# Mutating a nanobody against a thiamine phosphate synthase/TenI domain protein

The target is a thiamine phosphate synthase/TenI domain-containing protein from Methanomassiliicoccales, and the sequence used may be just one domain of it. The binder is a 122-residue nanobody (VHH).

Target sequence: MLIVSVTDRKHCVRPLAEQIELICRGGADAVVLRERDLGRAEYMELAHRTMDICRSFGTEFIAHGGADRAEELGADGAWMTFAELEEKGRPAHMKAVVSVHSLLEAADACRLGADMLVFGNVCETSCKPGKPAAGFGALREVCASSSVPVLAIGGMDAPAARLAAEAGAAGVCLMSGLMSADDPETIVAGIRASSGRR

Starting nanobody: QVQLVESGGGLVQAGGSLRLSCAASGLTFGFPIMGWFRQAPGKEREFVAAIRSDGSTEYADSVKGRFTISRDNSKNTQYLQMNSLKPEDTAVYYCAAARLYLGVEESYFSYWGQGTQVTVSS

Structure prediction before any mutation:
Amino acid sequence: MLIVSVTDRKHCVRPLAEQIELICRGGADAVVLRERDLGRAEYMELAHRTMDICRSFGTEFIAHGGADRAEELGADGAWMTFAELEEKGRPAHMKAVVSVHSLLEAADACRLGADMLVFGNVCETSCKPGKPAAGFGALREVCASSSVPVLAIGGMDAPAARLAAEAGAAGVCLMSGLMSADDPETIVAGIRASSGRR
Amino acid sequence: QVQLVESGGGLVQAGGSLRLSCAASGLTFGFPIMGWFRQAPGKEREFVAAIRSDGSTEYADSVKGRFTISRDNSKNTQYLQMNSLKPEDTAVYYCAAARLYLGVEESYFSYWGQGTQVTVSS
């Protein structure tokens, strides 16, 4: 199962670079630099630093905020909204990771050339341990009809990741669950071990 | 620092064999997907073979039946056994790897070796 870390520096328990290093050391497959309040220069500087950390661990780097930014950085992938994919099409030379919120958007994104879908919020209001949200049913439908891998996002933790895998998700995106963790390395390693990956 | 290091290239007569190796160093966790691309002089780099951590494989049509890809997950190393070599197999061979493997397009591989020369003389 793929494990993707989505950043949120404002809710991170330590400096972001240090948190990302621990996340990568735990075996995260990709980091998405999602810092929507940063200006362009600040984002690019943080992105280059993040990319250096990812490269040190064999982690892939995904730029949030659209294909143009991802191309400028030479990122491994571009995180795109469905609207952006629909309006501008996919980037030619990197992974198109497209956020979708419905079965219809997921089907259209596949037709438009998305390489990977991110479906959420799976646990929009109350994804707590032991209580699957109504979103896992929708996740199952999206996964069953998708021609490309689907990642689950929204309220993801270790129990929810197991449920997402059972629904057919190829992986999960964790934001606050890794940003606010004192030991994100162990969380990532734990999810990794439970999927049969070492 | 993650590095992919190829070895085993060289000069061989047509009909001969070579075995390429690629070790991924600097990793705690191996790549889910490793593979080989090649680039002949004056041509675009093209896919040769890929292998997933579960051992499943994919080959370019031009090498099926002649080339065999394998991996040792404990050593983070992949191998390409090349049999019945032809002059048209002459190229620089590149080790490639990804965590988010989506297919065999060059752009889906995020980590690359520096390449090793294979020359097949007639």

The site combines strand residues of the target (L2, A30, E60, K95, M116) with nearby loops and helices, chiefly around R25–D29, C54–T59, H93, D115 and R192. The nanobody meets it mostly through CDR3, with help from CDR1. Numbering is sequential along each chain, with no antibody scheme applied.

Every structure and binding effect here is computed, and none is measured. Each variant is built on, and compared with, the best design so far, which I call the incumbent.

## 1. S107N

The predicted classification for S107N is affinity-neutral. Serine at this CDR3 position rests against the target's H93, and asparagine does the same. Both are small, polar and uncharged, so the contact probably accommodates either. The starting design remains the incumbent.

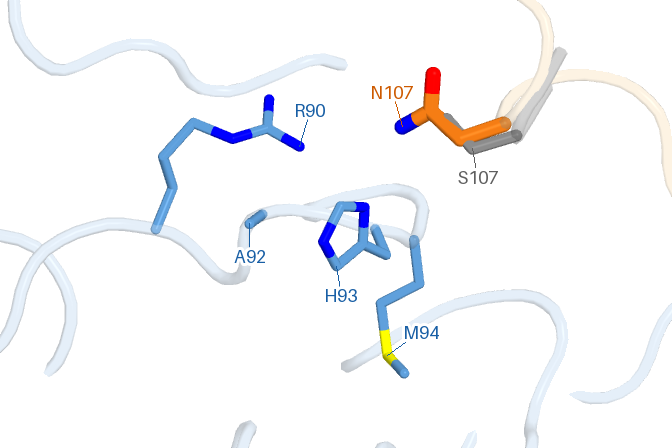
S107N near target R90, A92, H93 and M94, with the old side chain gray, the new one orange and target residues blue. Here and below, any dashes link polar atoms that lie close in one sampled model; the description keeps to bonds found in a majority of the models.

## 2. A98I

For A98I, modelled binding shows a large loss relative to the incumbent. In CDR3, A98 only grazes the target's E60. Isoleucine grazes E60 and K95, while the nanobody's Q1 picks up a contact with target S56. These small changes don't explain the loss, though a bulky, branched side chain may distort the base of the loop. Alanine stays.

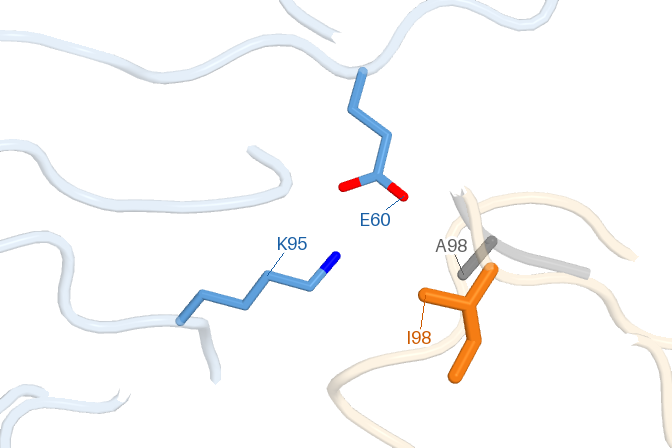
A98I with target E60 and K95.

## 3. G26D + L100K

The predicted annotation for G26D + L100K is strongly affinity-reducing. The nanobody's G26, in CDR1, just brushes target S56. Its L100, in CDR3, lies against target L2, A30, E60 and K95 and makes a backbone hydrogen bond to E60.

The variant has no reliable placement on the target. Putting lysine's charge into a partly hydrophobic patch is a plausible cause, but the aspartate could also contribute. Neither is kept.

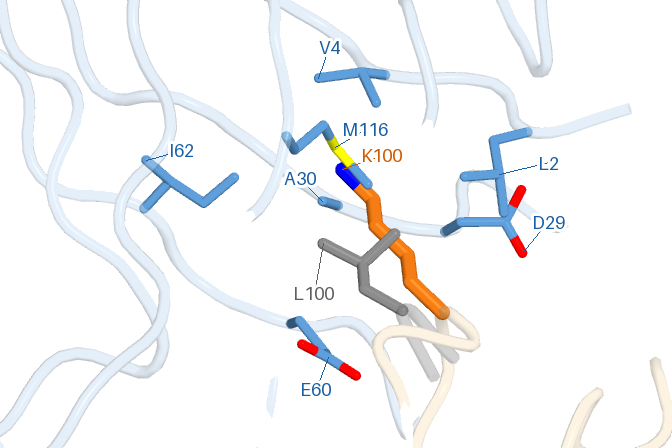
L100K laid onto the earlier design's pose, with target L2, A30, E60, I62 and M116.

## 4. F29N + S53D

The F29N + S53D variant is predicted to bind more tightly than the incumbent. The CDR1 residue F29 sits against target G26, G27, R192 and R198, whereas asparagine only skims R25, G26 and G27. Position 53, in CDR2, has no consistent target contact as serine or aspartate.

The contacts don't account for the gain, and neither mutation can be credited alone. Both enter the new incumbent.

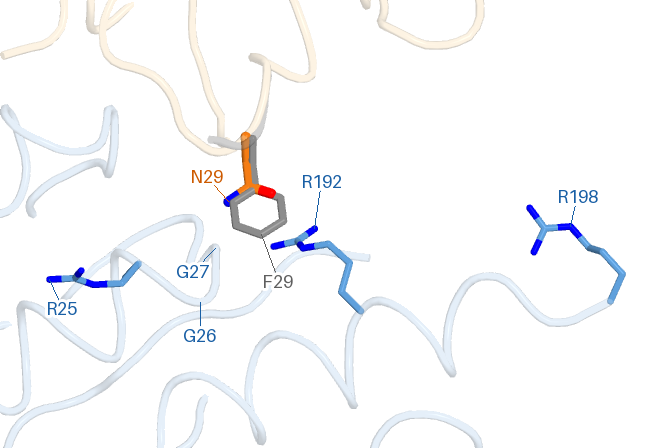
F29N with target R25, G26, G27, R192 and R198.

## 5. N29T

With N29T, predicted recognition of the target is about equal to the incumbent's. Threonine trades asparagine's glancing contacts for a firmer one with target R192. The nanobody's T28 also gains a hydrogen bond to the backbone of target R25, and its D53 a salt bridge to target R198. These additions bring no clear benefit, so N29 stays.

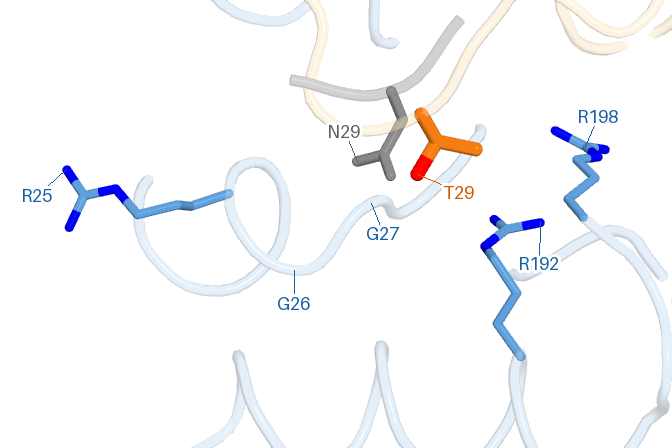
N29T with target R25, G26, G27, R192 and R198.

## 6. R99F

For R99F, predicted affinity is greatly diminished versus the incumbent. In CDR3, R99 lies along target D29, G58 and E60, with a backbone hydrogen bond to E60. With phenylalanine, no dependable complex emerges. A flexible, positive side chain suits these acidic neighbors, and a rigid, uncharged ring presumably does not. Arginine is retained.

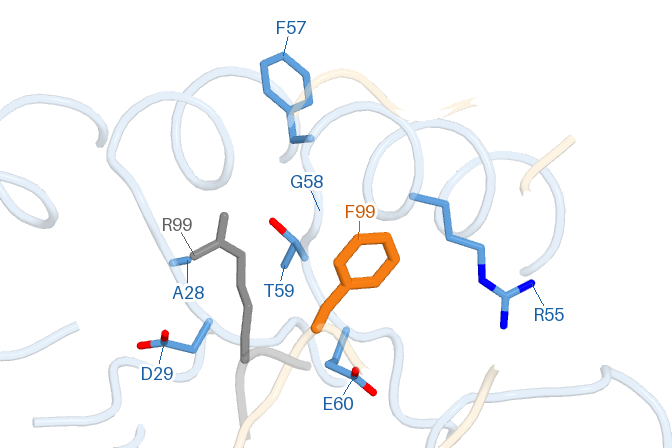
R99F with target D29, F57, G58, T59 and E60.

## 7. L102V

L102V classifies as affinity-enhancing in the prediction. Leucine at this CDR3 position contacts target K95, D115, M116 and P149, and valine keeps all but P149. Elsewhere on the nanobody, T28 settles against target R25 and G27 and hydrogen-bonds to the R25 backbone, while S110 loses its hydrogen bonds to target E60 and K95.

The shorter hydrophobic side chain may let the loops seat more comfortably, although the contact changes are mixed. V102 joins the incumbent.

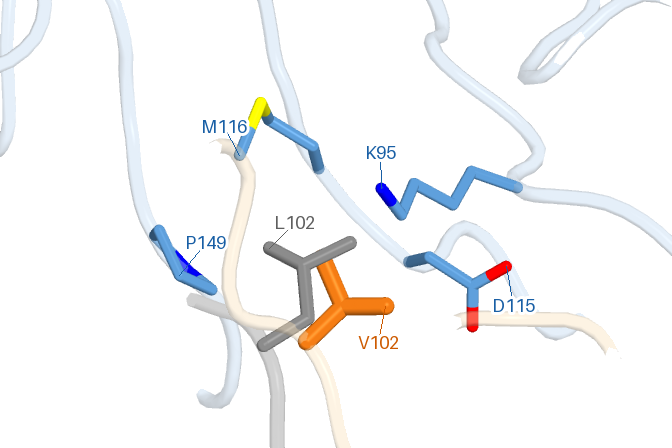
L102V with target K95, D115, M116 and P149.

## 8. P32V + Y101I

For P32V + Y101I, computed binding is a loss relative to the incumbent. In CDR1, P32 lightly contacts target D29, and valine brushes target L2 instead. In CDR3, Y101 grazes target P149, and isoleucine grazes both M116 and P149. The nanobody's S110 regains its hydrogen bond to target E60.

None of this explains the decline. Losing the rigid proline or the aromatic ring might alter loop shape, but their effects can't be separated here. Both mutations are dropped.

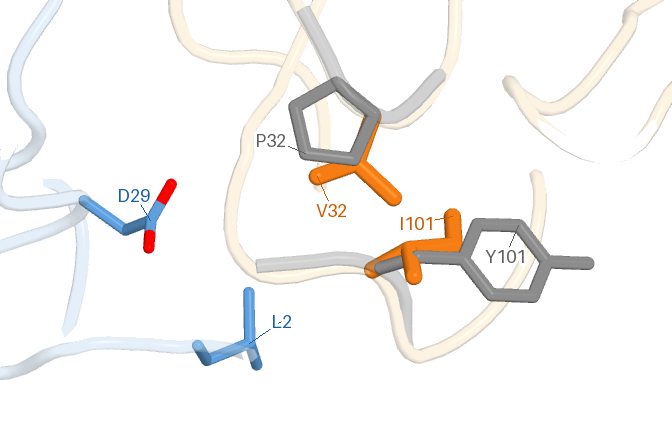
P32V + Y101I with target L2 and D29.

## 9. S107D

The modelled annotation for S107D is affinity-reducing. Aspartate keeps serine's contact with target H93 and even adds a hydrogen bond to it, while the nanobody's R99 ends up near the like-charged target R192.

Since the similarly sized asparagine was tolerated on the starting design, charge is the likelier problem. One hydrogen bond may not repay the cost of partly removing a carboxylate from water. Serine stays.

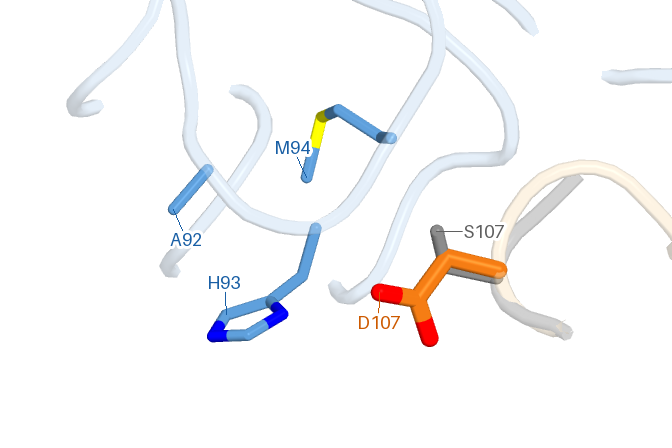
S107D with target A92, H93 and M94.

## 10. L100G + S107Y

The L100G + S107Y variant is expected to bind far less tightly than the incumbent. Here L100 nestles among target L2, A30, E60, I62, K95 and M116, with backbone hydrogen bonds to E60 and K95, and S107 touches target H93.

The prediction finds no convincing binding arrangement. Glycine would leave leucine's space empty and loosen the backbone, while tyrosine could crowd H93. Either or both may be responsible, and the incumbent stands.

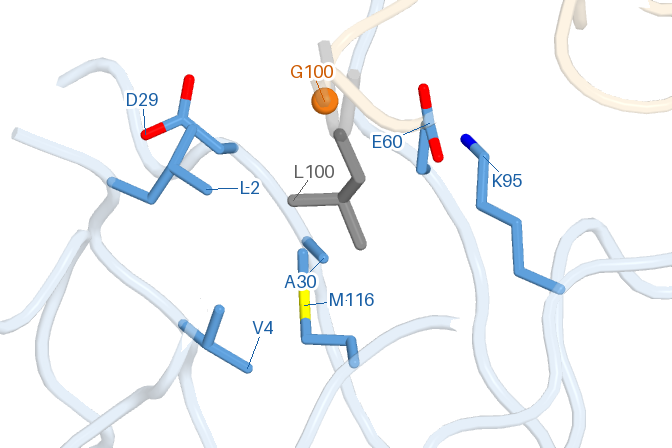
L100G laid onto the earlier design's pose, with target L2, A30, E60, K95 and M116.

## 11. R99Y

With R99Y, modelled recognition is much poorer than in the incumbent. In this background R99 forms a salt bridge with target D29 and hydrogen-bonds to the G58 backbone, alongside its backbone bond to E60. The tyrosine variant cannot be positioned with confidence. Its hydroxyl can donate a hydrogen bond, but apparently cannot replace arginine's charge and reach. R99 stays.

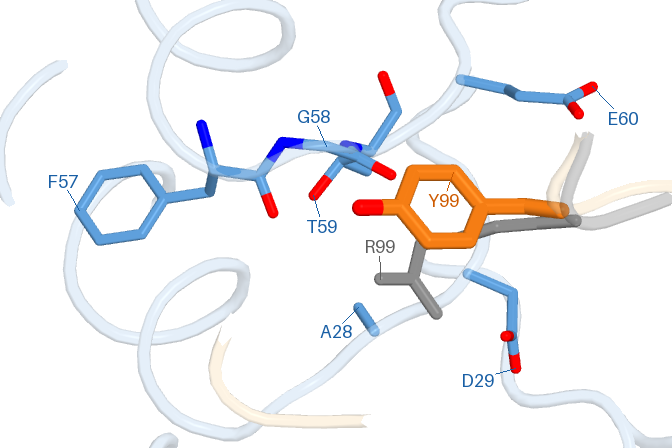
R99Y laid onto the earlier design's pose, with target D29, G58, T59 and E60.

## 12. N29Y

For N29Y, predicted affinity is improved over the incumbent. The nanobody's N29 by now leans on target R192, and tyrosine extends that contact across target G26 and G27. The gain comes even though the nanobody's T28 lets go of target R25, its V2 leaves target G58, and its R99 sits near target R192.

Glycines expose backbone that a flat ring can cover. The original phenylalanine covered it too, so tyrosine's hydroxyl or the intervening mutations may matter, but the two rings are never compared directly. Y29 is carried forward.

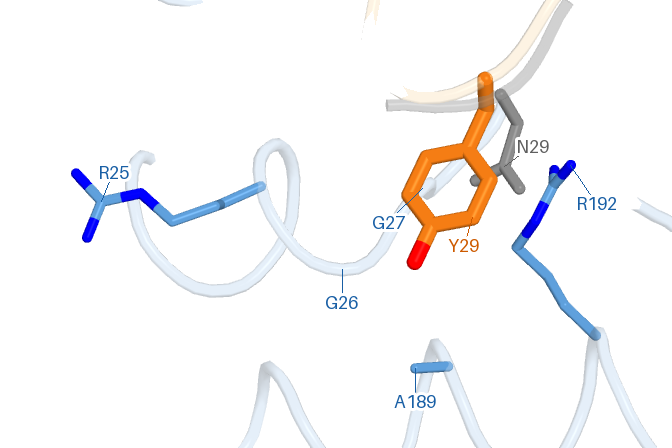
N29Y with target R25, G26, G27, A189 and R192.

## 13. E105G

E105G comes out as affinity-neutral in the model. Neither glutamate nor glycine at this CDR3 position makes a lasting contact with the target, which fits a side chain that contributes little to the interface. The incumbent keeps E105.

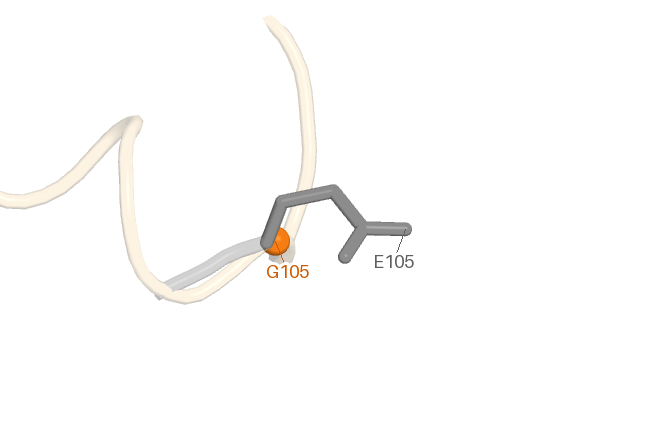
E105G, with no target residue close enough to be drawn.

## 14. R99Y

With R99Y on the Y29 background, computed binding shows a large loss relative to the incumbent. R99 here contacts target D29, G58 and E60 and hydrogen-bonds to G58 and E60, but has no salt bridge and lies near the positive target residues R192 and R197.

Removing its charge might seem helpful, yet tyrosine again yields no trustworthy complex. Arginine's fit evidently outweighs any repulsion, and it is kept.

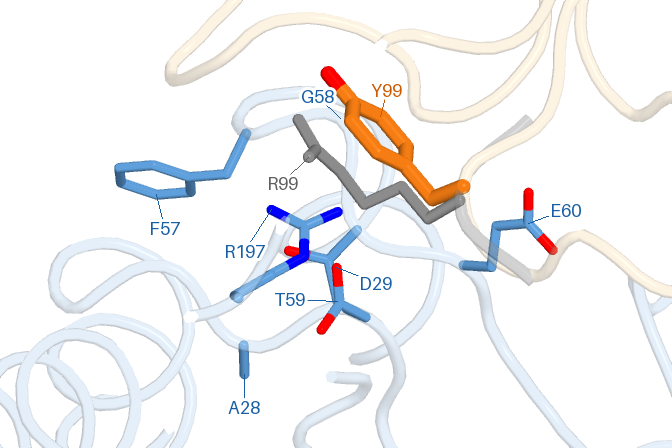
R99Y with target D29, G58, T59, E60 and R197.

## 15. R99F

On the same background, the predicted annotation for R99F is strongly affinity-reducing. Phenylalanine cannot reproduce arginine's side-chain hydrogen bond to the backbone of target G58, and the model again fails to settle on a binding mode. Both aromatics fare badly whether or not the arginine they replace shows a salt bridge, which suggests that shape and hydrogen bonding matter alongside charge. R99 remains.

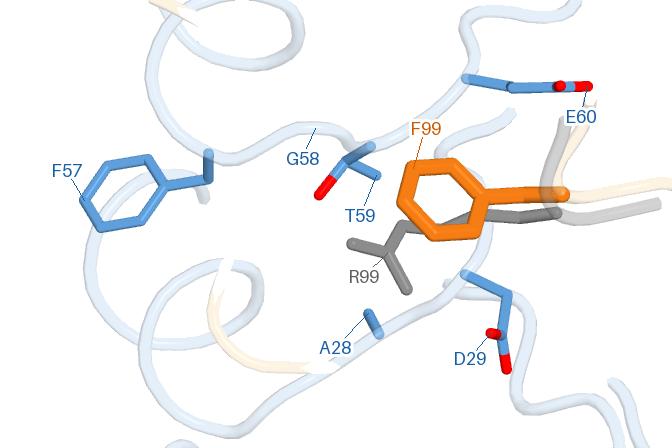
R99F with target D29, F57, G58, T59 and E60.

## 16. L100Y + V102L

The L100Y + V102L variant is predicted to bind much less tightly than the incumbent. L100 occupies the patch formed by target L2, A30, E60, K95 and M116, and V102 lies next door against K95, D115 and M116. After both enlargements, the nanobody has no credible placement.

Leucine at 102 was less favorable earlier but still allowed a complex, so an oversized tyrosine at 100 is the stronger suspect, though it is not tested alone. Neither mutation is adopted.

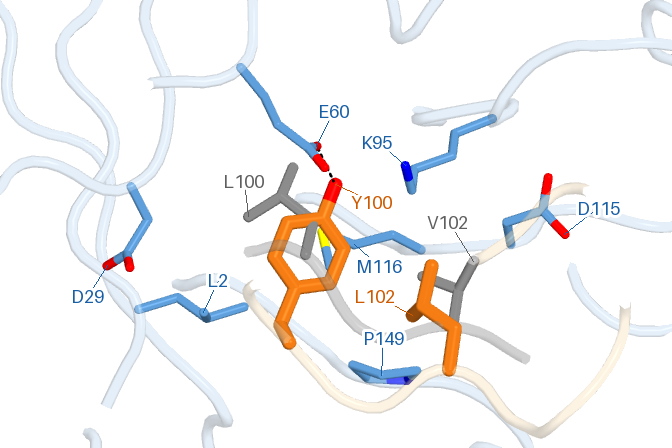
L100Y + V102L with target L2, E60, K95, D115, M116 and P149.

## 17. Y111A

With Y111A, predicted recognition is poorer than in the incumbent. This CDR3 tyrosine lies against target R55, G58 and T59 and hydrogen-bonds to the backbones of C54 and T59. Alanine makes no sustained contact, and the neighboring S110 loses its hydrogen bonds to target R55 and D76.

The nanobody's V2 regains target G58 and its R99 regains the salt bridge to target D29, but these do not compensate. Tyrosine probably both grips the target and steadies its neighbor, and it stays.

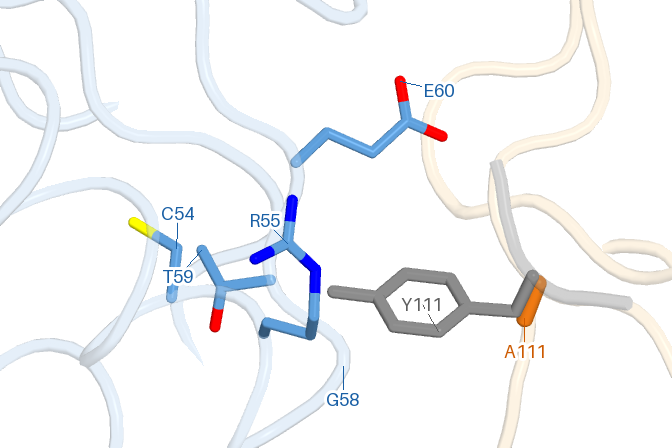
Y111A with target C54, R55, G58, T59 and E60.

## The best design and what the target wants

The best design is variant 12, which differs from the start by F29Y + S53D + L102V. It is predicted to bind far better than the starting nanobody, with a confidently modelled interface.

Final nanobody: QVQLVESGGGLVQAGGSLRLSCAASGLTYGFPIMGWFRQAPGKEREFVAAIRDDGSTEYADSVKGRFTISRDNSKNTQYLQMNSLKPEDTAVYYCAAARLYVGVEESYFSYWGQGTQVTVSS

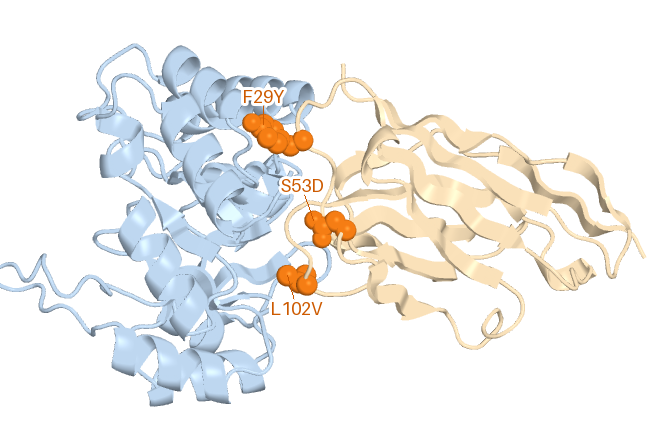
The whole final complex, with the target pale blue, the nanobody pale orange and the side chains that differ from the start as orange spheres.

The predictions favor an interface carried by CDR3. They call for arginine at 99, along target D29, G58 and E60, and tyrosine at 111, against the target's C54–T59 stretch. They support leucine at 100 in the patch around target L2, A30 and M116, although its replacements all came paired with other mutations. At 102, compact valine is preferred to leucine, and at 107 a small, uncharged polar residue suits target H93. The nanobody's Y108 and S110 add hydrogen bonds, to target K95 and D115 and to R55, E60 and D76 respectively, but were never varied.

In CDR1, the predictions favor tyrosine at 29, covering target G26, G27 and R192. D53 in CDR2 is retained without separate evidence of benefit.

The changes to avoid, on these predictions, are isoleucine at 98, aromatics at 99, aspartate at 107 and alanine at 111, and probably charge or a large size change at 100.